Antibody against an AtuA-like ferredoxin-fold protein: what each swap did at the interface

The target is an AtuA-like ferredoxin-fold domain-containing protein from Actinomycetota, and the sequence used here may be just one domain of it. The binder is an antibody Fv, meaning a heavy variable domain (H:) paired with a light one (L:). Residues with a prefix belong to the binder and those without belong to the target. Numbering simply runs along each chain from its first residue, so it won't match the usual antibody schemes.

Target sequence: MRKPLGTIAGARSGDKGGDANLGVWVRTPEQYEWLERTLTVEKLKELLPEAAEVTRYELKNLRALNFVLHGLLGEGVASSTRFDPQAKALGEWVRSREIDIPEALL

The site is mixed in character. One strand carries R12, S13, G14, D15 and K16, and runs into a small glycine turn, G17 and G18. D19, N21 and W25 lie just beyond. Next to that is a greasier area made of Y57, L59, L62 and V68, with N61 and N66 close by. Loop residues H70, L73, G74, E75 and P85 sit at the edge.

Starting binder sequence: VH: EVQLVESGAEVKKPGSSVKVSCMASGGTTGSIYISWVRQAPGQGLEWMGGIDAKNGTTNYAQKFQGRVTITADASTSTVYMELSSLRSEDTAVYYCARELEFFLPGGYLPLLDVWGQGTTVTVSS VL: QSALTQPASLSGSPGQSITISCSGSSSSVGYGRLVSWYQQHPGKAPKLIIYDGDTRPSGVSDRLSGSKSGTTASLTISGLQAEDEADYYCSSSENSTGLVFGGGTKLTVL

This is the structural model for those sequences.
Amino acid sequence: MRKPLGTIAGARSGDKGGDANLGVWVRTPEQYEWLERTLTVEKLKELLPEAAEVTRYELKNLRALNFVLHGLLGEGVASSTRFDPQAKALGEWVRSREIDIPEALL
Amino acid sequence: EVQLVESGAEVKKPGSSVKVSCMASGGTTGSIYISWVRQAPGQGLEWMGGIDAKNGTTNYAQKFQGRVTITADASTSTVYMELSSLRSEDTAVYYCARELEFFLPGGYLPLLDVWGQGTTVTVSS
Amino acid sequence: QSALTQPASLSGSPGQSITISCSGSSSSVGYGRLVSWYQQHPGKAPKLIIYDGDTRPSGVSDRLSGSKSGTTASLTISGLQAEDEADYYCSSSENSTGLVFGGGTKLTVL
């Protein structure tokens, strides 16, 4: 079903030097298996096209994914094109994106 | 892949200061957040503090507050750790390490994924 | 101030399994806290081997696994080999006060 990702997922984001970090987590192991398969680096880039260089970290015990968006907040270029220079709203923005969520996980 | 290269070994007298450098090279224009960890002979790892090299924001362990100063030169991708008022107990290997930070319900969750080779500092009278 | 408590030393025979404990508090090891593990061979820098539960960086043997229950994290090494002889450190954070390391465990393979 097309639903906001935030229907089942929490998210938090912030800056680390010139990088943004984005955490996304779910509550059940079954939701995590789906999240890990679905929220790939490529999928994140579809949702956030300005994220050119991304590394994903899998935190299975916490049922979470963490993404480092390298250089997203870099001096000069990023500040000229971004409304949210510290990536504070990025987590809530990602949660608002619609994605196909299996009915069994809702 | 990011590599961290530290300055050479130091021999110091009690009451003096030491300044160790850590230069990041390789990889992309990624993380510039560096932590410092020391290890006395036969002892465990001890976190000293860290710095966001882009903006100079620092965080120091309480034990070292007032004696440690961490600075950065973003143009050279180099950070420095200076420890003042040296004592024999400060004899240790000093590591720099890249710190990743994960944002999760538990808040700030750091880990050290790339380490320098270590700098031996010997404090002897 | 919270501490992470590890046994000072452990030993095992080749082929056995051994478990290293890391005991803390709800603010260091509890739910939602990241507990990581580092391995250090003599004269070498520490190496990250576990960064959440049983999640390993590339190149780390699948004989190394982690788990967490309550306020205790555990590192298990199965099929013990001579190369596993090293010092092992757990690590976590305390809110916004930075990194904390356990006291370390010297593992001897006999």
């Amino acid at each position: 079903m097309r639903k906001p990702l935030g229907t089942i997922a929490g998210a938090r984001s912030g800056d680390k030097g010139g990088d943004a970090n984005l955490g996304v987590w779910v509550r059940t192991p079954e939701q995590y298996e789906w999240l890990e398969r679905t929220l790939t680096v490529e999928k994140l880039k579809e949702l956030l096209p300005e994220a050119a260089e991304v590394t994903r970290y899998e935190l299975k015990n916490l049922r979470a994914l963490n993404f480092v968006l390298h250089g997203l907040l870099g001096e000069g270029v990023a500040s000229s094109t971004r409304f949210d220079p510290q990536a504070k709203a990025l987590g809530e923005w990602v949660r608002s994106r619609e994605i196909d969520i299996p009915e069994a996980l809702l | 892949e990011v590599q961290l290269v530290e300055s050479g070994a130091e021999v110091k007298k009690p009451g003096s200061s030491v300044k160790v450098s850590c230069m990041a090279s390789g990889g992309t224009t990624g993380s510039i957040y560096i932590s410092w960890v020391r290890q006395a002979p036969g002892q465990g790892l001890e976190w000293m503090g860290g710095i966001d090299a882009k903006n100079g924001t620092t965080n120091y362990a309480q034990k070292f507050q007032g004696r440690v100063t961490i600075t950065a030169d973003a143009s050279t991708s180099t950070v420095y750790m200076e420890l003042s008022s040296l004592r024999s107990e400060d004899t240790a290997v000093y590591y720099c390490a890249r710190e990743l930070e994960f944002f999760l319900p538990g808040g700030y969750l750091p880990l050290l994924d790339v380490w320098g080779q270590g700098t031996t500092v010997t404090v002897s009278s | 101030q919270s501490a992470l408590t590890q046994p000072a030393s452990l030993s095992g025979s080749p082929g056995q399994s051994i478990t290293i404990s890391c005991s803390g508090s709800s603010s260091s090891v509890g739910y939602g806290r990241l507990v990581s593990w580092y391995q250090q061979h003599p004269g070498k820098a520490p190496k990250l081997i576990i960064y959440d539960g049983d999640t390993r960086p590339s190149g780390v043997s699948d004989r190394l696994s982690g788990s967490k229950s309550g306020t205790t994290a555990s590192l298990t090494i199965s099929g013990l080999q001579a190369e596993d002889e090293a010092d092992y450190y757990c690590s976590s954070s305390e809110n916004s006060t930075g990194l904390v390391f356990g006291g370390g465990t010297k593992l001897t393979v006999l």

In the starting model, the third heavy-chain loop (CDR-H3) does much of the work. H:E99 and H:E101 form salt bridges with K16, H:F102 rests on Y57, L59 and N66, H:F103 covers R12, S13, G14 and N21, and H:P105 sits against W25. H:K54 in CDR-H2 reaches the glycine turn and the loop beyond it. On the light chain, L:D52 contacts the L59 to L62 stretch. All of this is computed, structures and outcomes alike: nobody has made or tested any of these antibodies, so every binding effect below is a prediction. Each round is compared with the parent sequence, meaning the best design up to that point.

The first round was a double swap, H:P105W + L:R33E. In the presence of both, binding to the target appears diminished in the model, so the parent sequence stayed as it was. H:P105, in CDR-H3, had been resting on W25, while L:R33, in the first light-chain loop, only grazed L62. With the new residues the model did not settle on a pose it could trust, so there are no new contacts to read. Tryptophan is far bulkier than proline and glutamate reverses arginine's charge, but this round can't say which change did the harm.

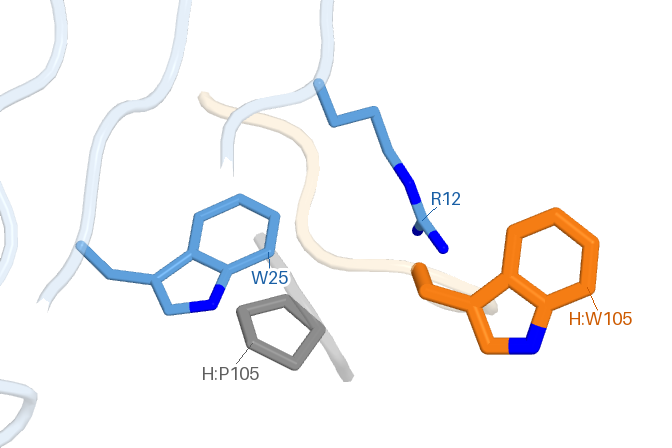
H:P105W laid onto the earlier design's pose, with the old side chain in gray, the new one in orange, and target residues R12 and W25 in blue. The close-ups each come from a single predicted structure, whose polar contacts are dashed; the text counts only contacts that most of the models share.

Next came L:R33D on its own. Compared with the parent sequence, it is predicted to enhance affinity for the target, and it was carried forward. The arginine had made only a light contact with L62, and the aspartate makes no steady contact at all. Elsewhere, H:S31 gained a backbone-to-backbone hydrogen bond with G18 and L:L34 came to rest on L62. Against that, H:K54 lost E75, H:E101 lost its backbone hydrogen bond to N21, and L:Y51 lost L59. That is a mixed ledger, and it doesn't really explain the gain. The safe reading is that a positive charge isn't needed here.

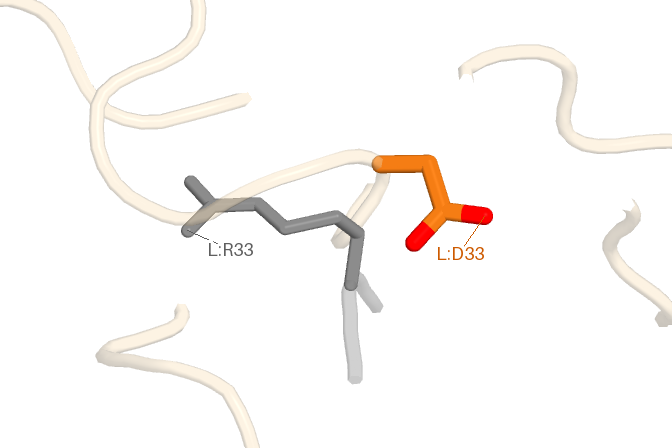
L:R33D in close-up, with no target residue near enough to be drawn.

H:L104H was the next swap. Applied to this binder, it yields a much looser predicted binder of the target, and it was dropped. H:L104 sits in CDR-H3 and had been packed against L59 and L62. The histidine lost both leucines, touched R12 and S13 only lightly, and the whole pose moved. H:S31 lost its bond with G18 and H:E99 came off K16. The likely reason is polarity: a histidine ring is a poor replacement for a greasy side chain between two leucines.

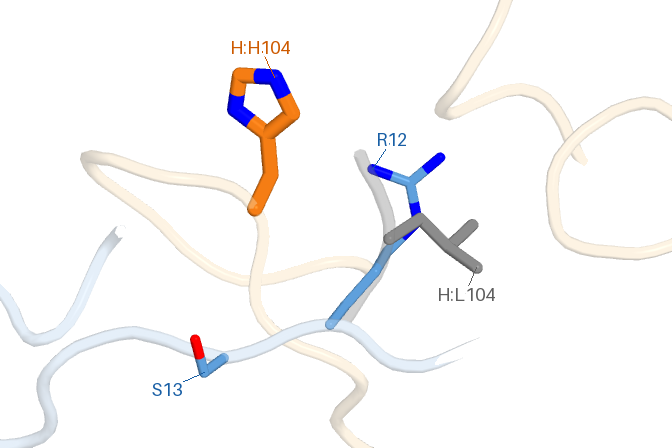
H:L104H with the old binder laid onto the new pose, showing target residues R12 and S13.

Then H:R98F, at the base of CDR-H3. Introducing it into the binder is predicted to lower affinity for the target by a large margin, so the parent sequence was kept. H:R98 had only brushed against H70, and with phenylalanine there the model gave no dependable pose. So slight a contact doesn't account for so large a loss. The swap does remove a positive charge, and the arginine may matter more to the loop than to the target, but that is a guess.

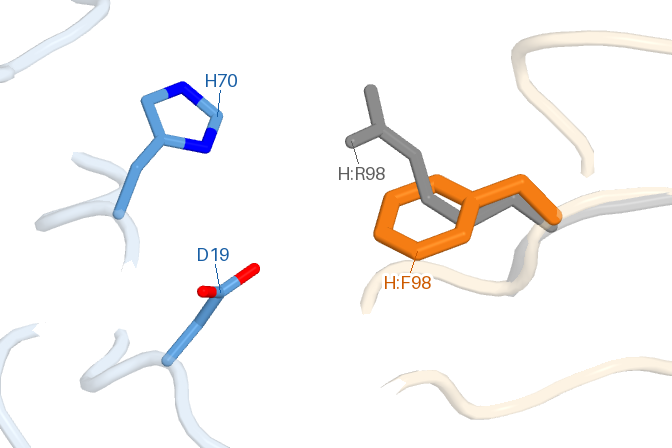
H:R98F laid onto the earlier design's pose, with target residues D19 and H70.

H:S31Y followed, in CDR-H1. With it in place, the binder is predicted to match the parent sequence, roughly speaking, and it was not carried forward. The serine's backbone had been bonded to the backbone of G18. The tyrosine gave that up and lay against G74 and E75 instead. H:D52 also moved away from D15, a neighbor of the same charge, while L:L34 lost L62. My inference is that the larger ring's new contacts about paid for the lost ones.

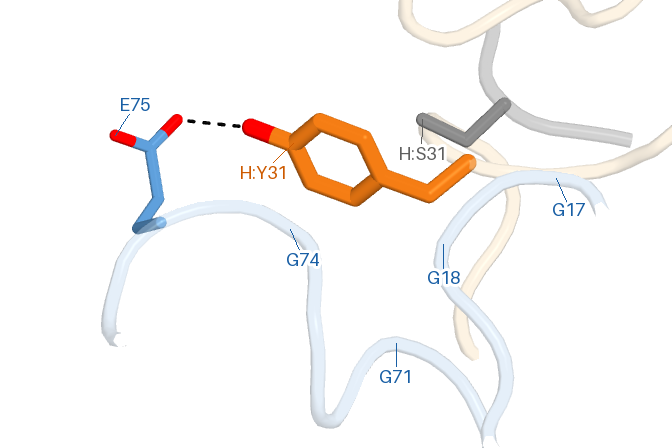
H:S31Y with target residues G17, G18, G71, G74 and E75.

The next round was H:F103Y, in the middle of CDR-H3. Should it be adopted, the model expects the target to be held more tightly, and it did become part of the parent sequence. The listed contacts are the same before and after: the ring covers R12, S13, G14 and N21, and the residue's backbone bonds to N66. The contacts therefore don't explain the gain. What changed is one added hydroxyl, which plausibly suits a patch this polar while leaving the aromatic ring in place.

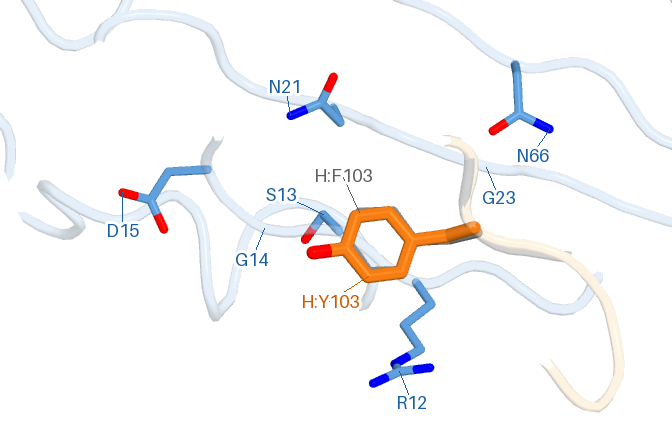
H:F103Y with target residues R12, S13, G14, D15, N21, G23 and N66.

On the light chain, L:D52F was tried in CDR-L2. In the presence of this swap, predicted binding to the target appears greatly diminished, and it was discarded. L:D52 had been sitting against N61, and in the starting model its side chain also bonded to the backbone of K60, N61 and L62. With phenylalanine the model could not place the complex reliably. A likely reason is that a large, nonpolar ring can't stand in for a small, charged side chain beside an asparagine.

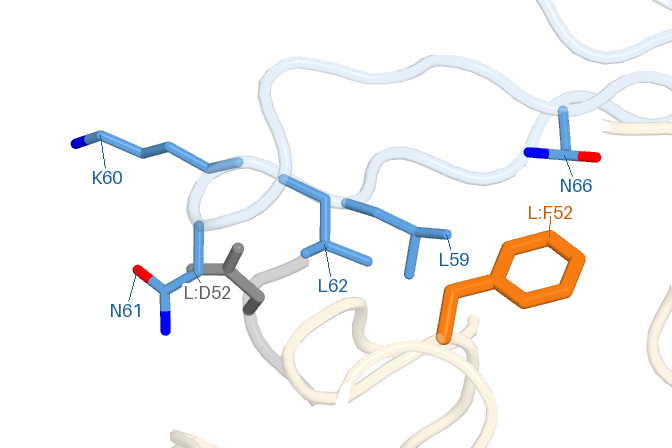
L:D52F laid onto the earlier design's pose, with target residues L59, K60, N61, L62 and N66.

H:Y108D came next, late in CDR-H3. Compared with the parent sequence, it is predicted to reduce affinity for the target sharply, so it went no further. The tyrosine had only a glancing contact with K16. On paper an aspartate near a lysine sounds attractive, but the modelled aspartate found no steady partner and the binder took up a different pose. Losing the large aromatic side chain probably cost more than the new charge could return.

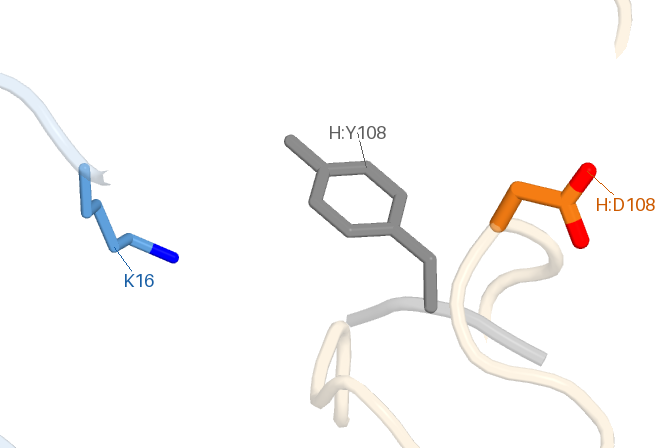
H:Y108D with target residue K16.

The following round paired H:S31H + H:E101S. Applied together to this binder, they yield a far looser predicted binder of the target, and both were dropped. The histidine left G18 and rested on H70. The serine kept touching K16, now through a hydrogen bond where the glutamate had a salt bridge, and its backbone bonded to N21. The pose also shifted: H:K54 came off G17, H:E99 off K16 and H:L100 off V68, while H:D52 drew close to D19, which has the same charge. Those wider losses fit the result, but the pair can't be split into separate effects.

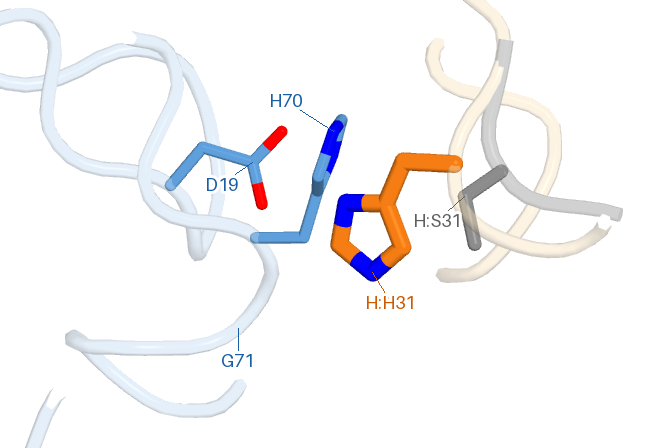
H:S31H with the old binder laid onto the new pose, showing target residues D19, H70 and G71.

H:L104 was revisited with H:L104I. Introducing it is predicted to lower affinity for the target, again by a lot, and the parent sequence kept its leucine. Isoleucine is just as greasy and about the same size, yet it held on to L62 and lost L59. Hydrophobic character alone seems not to be enough here. The side chain's shape probably matters too.

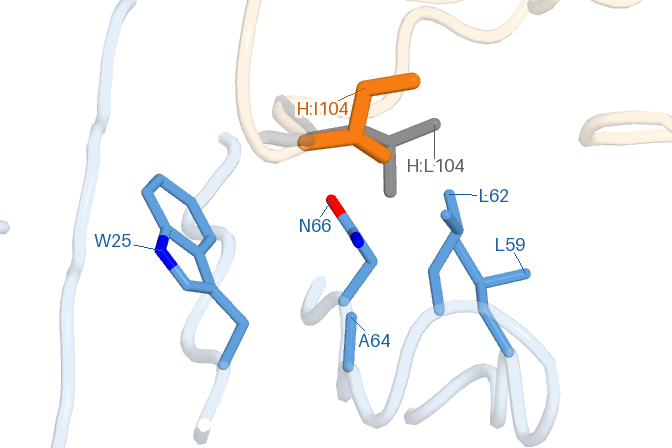
H:L104I with target residues W25, L59, L62, A64 and N66.

H:P105T went back to the residue facing W25. With it in place, the binder is predicted to underperform the parent sequence badly, and proline stayed. The contact with W25 could not be confirmed, because the model gave no trustworthy pose. Threonine is small like proline but carries a polar hydroxyl, which may suit the face of a tryptophan less well. The larger tryptophan tried earlier at this position also did poorly, though it had company.

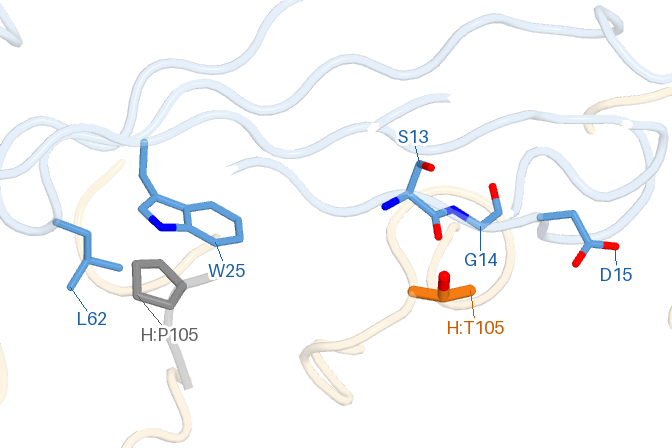
H:P105T laid onto the earlier design's pose, with target residues S13, G14, D15, W25 and L62.

H:Y33K changed a CDR-H1 residue that lies against K16. Should it be adopted, the target is expected to be held much more weakly, so it was rejected. The tyrosine offers a lysine an aromatic, uncharged surface. The swap puts a second positive charge there instead, and the model no longer found a reliable pose. Repulsion between like charges is the simplest explanation.

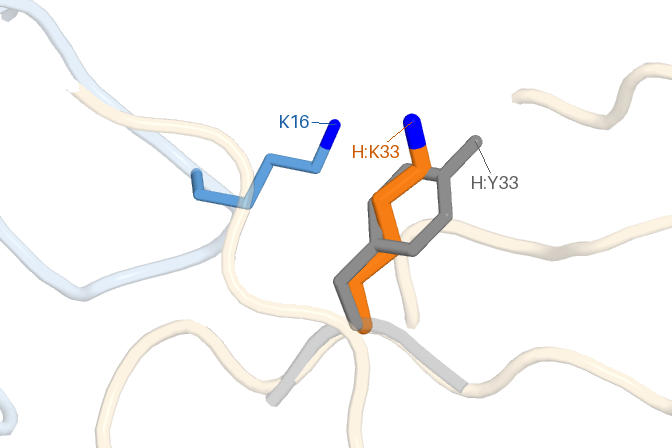
H:Y33K laid onto the earlier design's pose, with target residue K16.

Another double swap followed, H:I32Y + H:E101M. In the presence of both, predicted binding to the target appears enhanced, and the pair joined the parent sequence. H:I32 had no steady contact, while H:Y32 lightly touches G17 and D19. H:M101 gave up the salt bridge with K16 but still lies along it, and its backbone bonds to N21. With H:E99 also there to answer K16's charge, a second acid may be dispensable. Neither swap was tested alone, so the credit is shared.

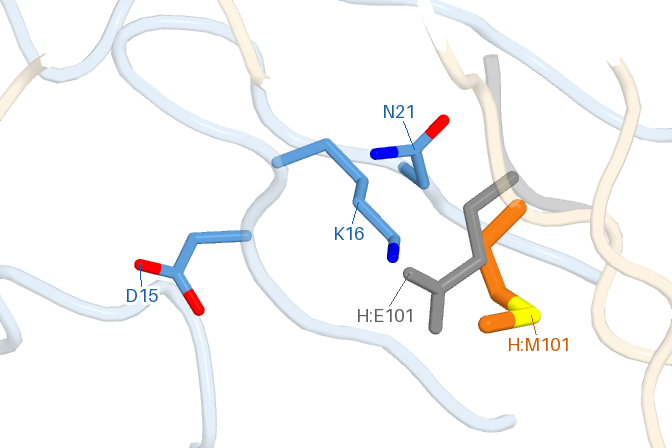
H:E101M with target residues D15, K16 and N21.

H:S31F + H:L104I was next. Compared with the parent sequence, the pair is predicted to reduce affinity for the target, and it was not kept. The phenylalanine gave up the backbone bond to G18 for faint contacts with G17, G18, D19 and G74. The isoleucine again kept L62 and lost L59, and H:M101 lost its bond to N21. New light-chain contacts, L:D52 on L62 and L:T55 to the backbone of E58, didn't make up for it. H:L104I had already done badly alone, so it is the likelier culprit, but H:S31F isn't cleared.

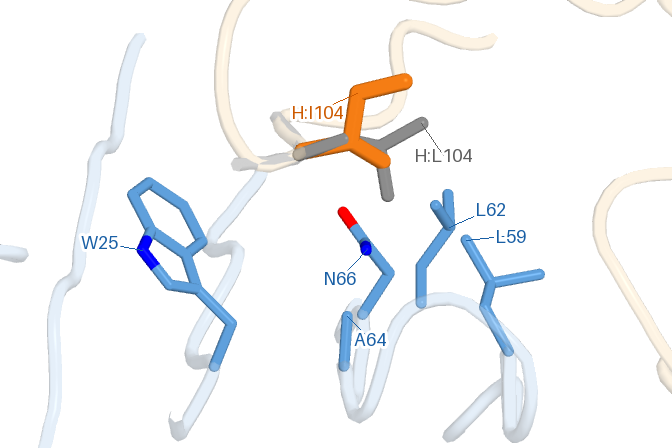
H:L104I, from the round with H:S31F, with target residues W25, L59, L62, A64 and N66.

Last came H:K54Y, in CDR-H2. Applied to this binder, it yields a far looser predicted binder of the target, and lysine stayed. The lysine's side chain had bonded to the backbone of G17 and P85. The tyrosine touched more residues (G17, G18, L73 and G74) and bonded to the backbone of L73, but it lost P85, and H:S31 lost its bond with G18. More packing did not mean better predicted binding. The missing positive charge may be part of the reason.

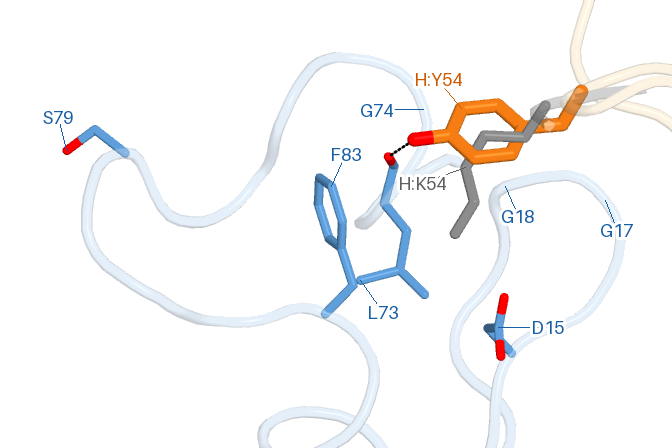
H:K54Y with target residues D15, G17, G18, L73, G74, S79 and F83.

The best design overall is therefore the parent sequence from the H:I32Y + H:E101M round. It carries L:R33D, H:F103Y, H:I32Y and H:E101M, and is predicted to bind far better than the starting antibody.

Final binder sequence: VH: EVQLVESGAEVKKPGSSVKVSCMASGGTTGSYYISWVRQAPGQGLEWMGGIDAKNGTTNYAQKFQGRVTITADASTSTVYMELSSLRSEDTAVYYCARELMFYLPGGYLPLLDVWGQGTTVTVSS VL: QSALTQPASLSGSPGQSITISCSGSSSSVGYGDLVSWYQQHPGKAPKLIIYDGDTRPSGVSDRLSGSKSGTTASLTISGLQAEDEADYYCSSSENSTGLVFGGGTKLTVL

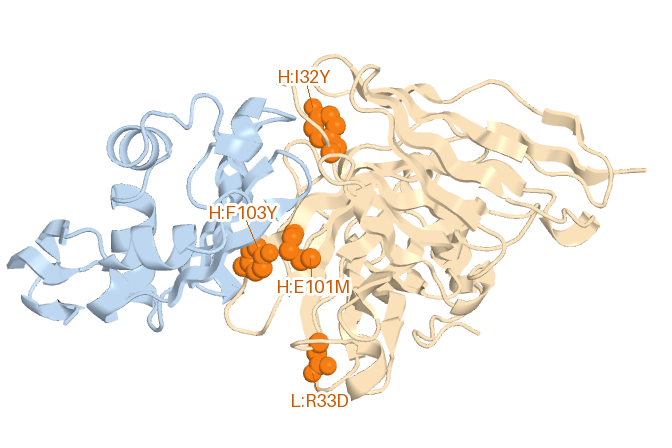
The whole final complex, with the target in pale blue, the binder in pale orange, and the side chains that differ from the start as orange spheres.

So what does this target want from a binder? The predictions favor a CDR-H3 that keeps a leucine at H:104 against L59 and L62, since both histidine and isoleucine cost a lot. They favor proline at H:105 against W25, with polar threonine clearly worse and bulky tryptophan suspect. At H:103 they favor an aromatic ring over R12, S13, G14 and N21, with tyrosine ahead of phenylalanine.

Around K16, the predictions favor an aromatic, uncharged residue at H:33 and warn against adding another positive charge. H:E99 stays in salt-bridge contact with K16 in the final model, though it was never varied. H:101 can apparently do without its acid, since methionine was part of an improved pair, while serine was part of a poor one. At H:54, lysine reaching the backbone of G17 and P85 beat tyrosine. H:31 looks more forgiving: tyrosine alone was about neutral, and the poor results with histidine and phenylalanine came with other swaps.

On the light chain, the predictions favor a small acidic residue at L:52 near N61, not a large greasy one, and aspartate over arginine at L:33. Finally, be wary of changing H:R98 or H:Y108 just because they hardly touch the target. The one swap tried at each was predicted to be very costly, and the contacts alone would not have warned you.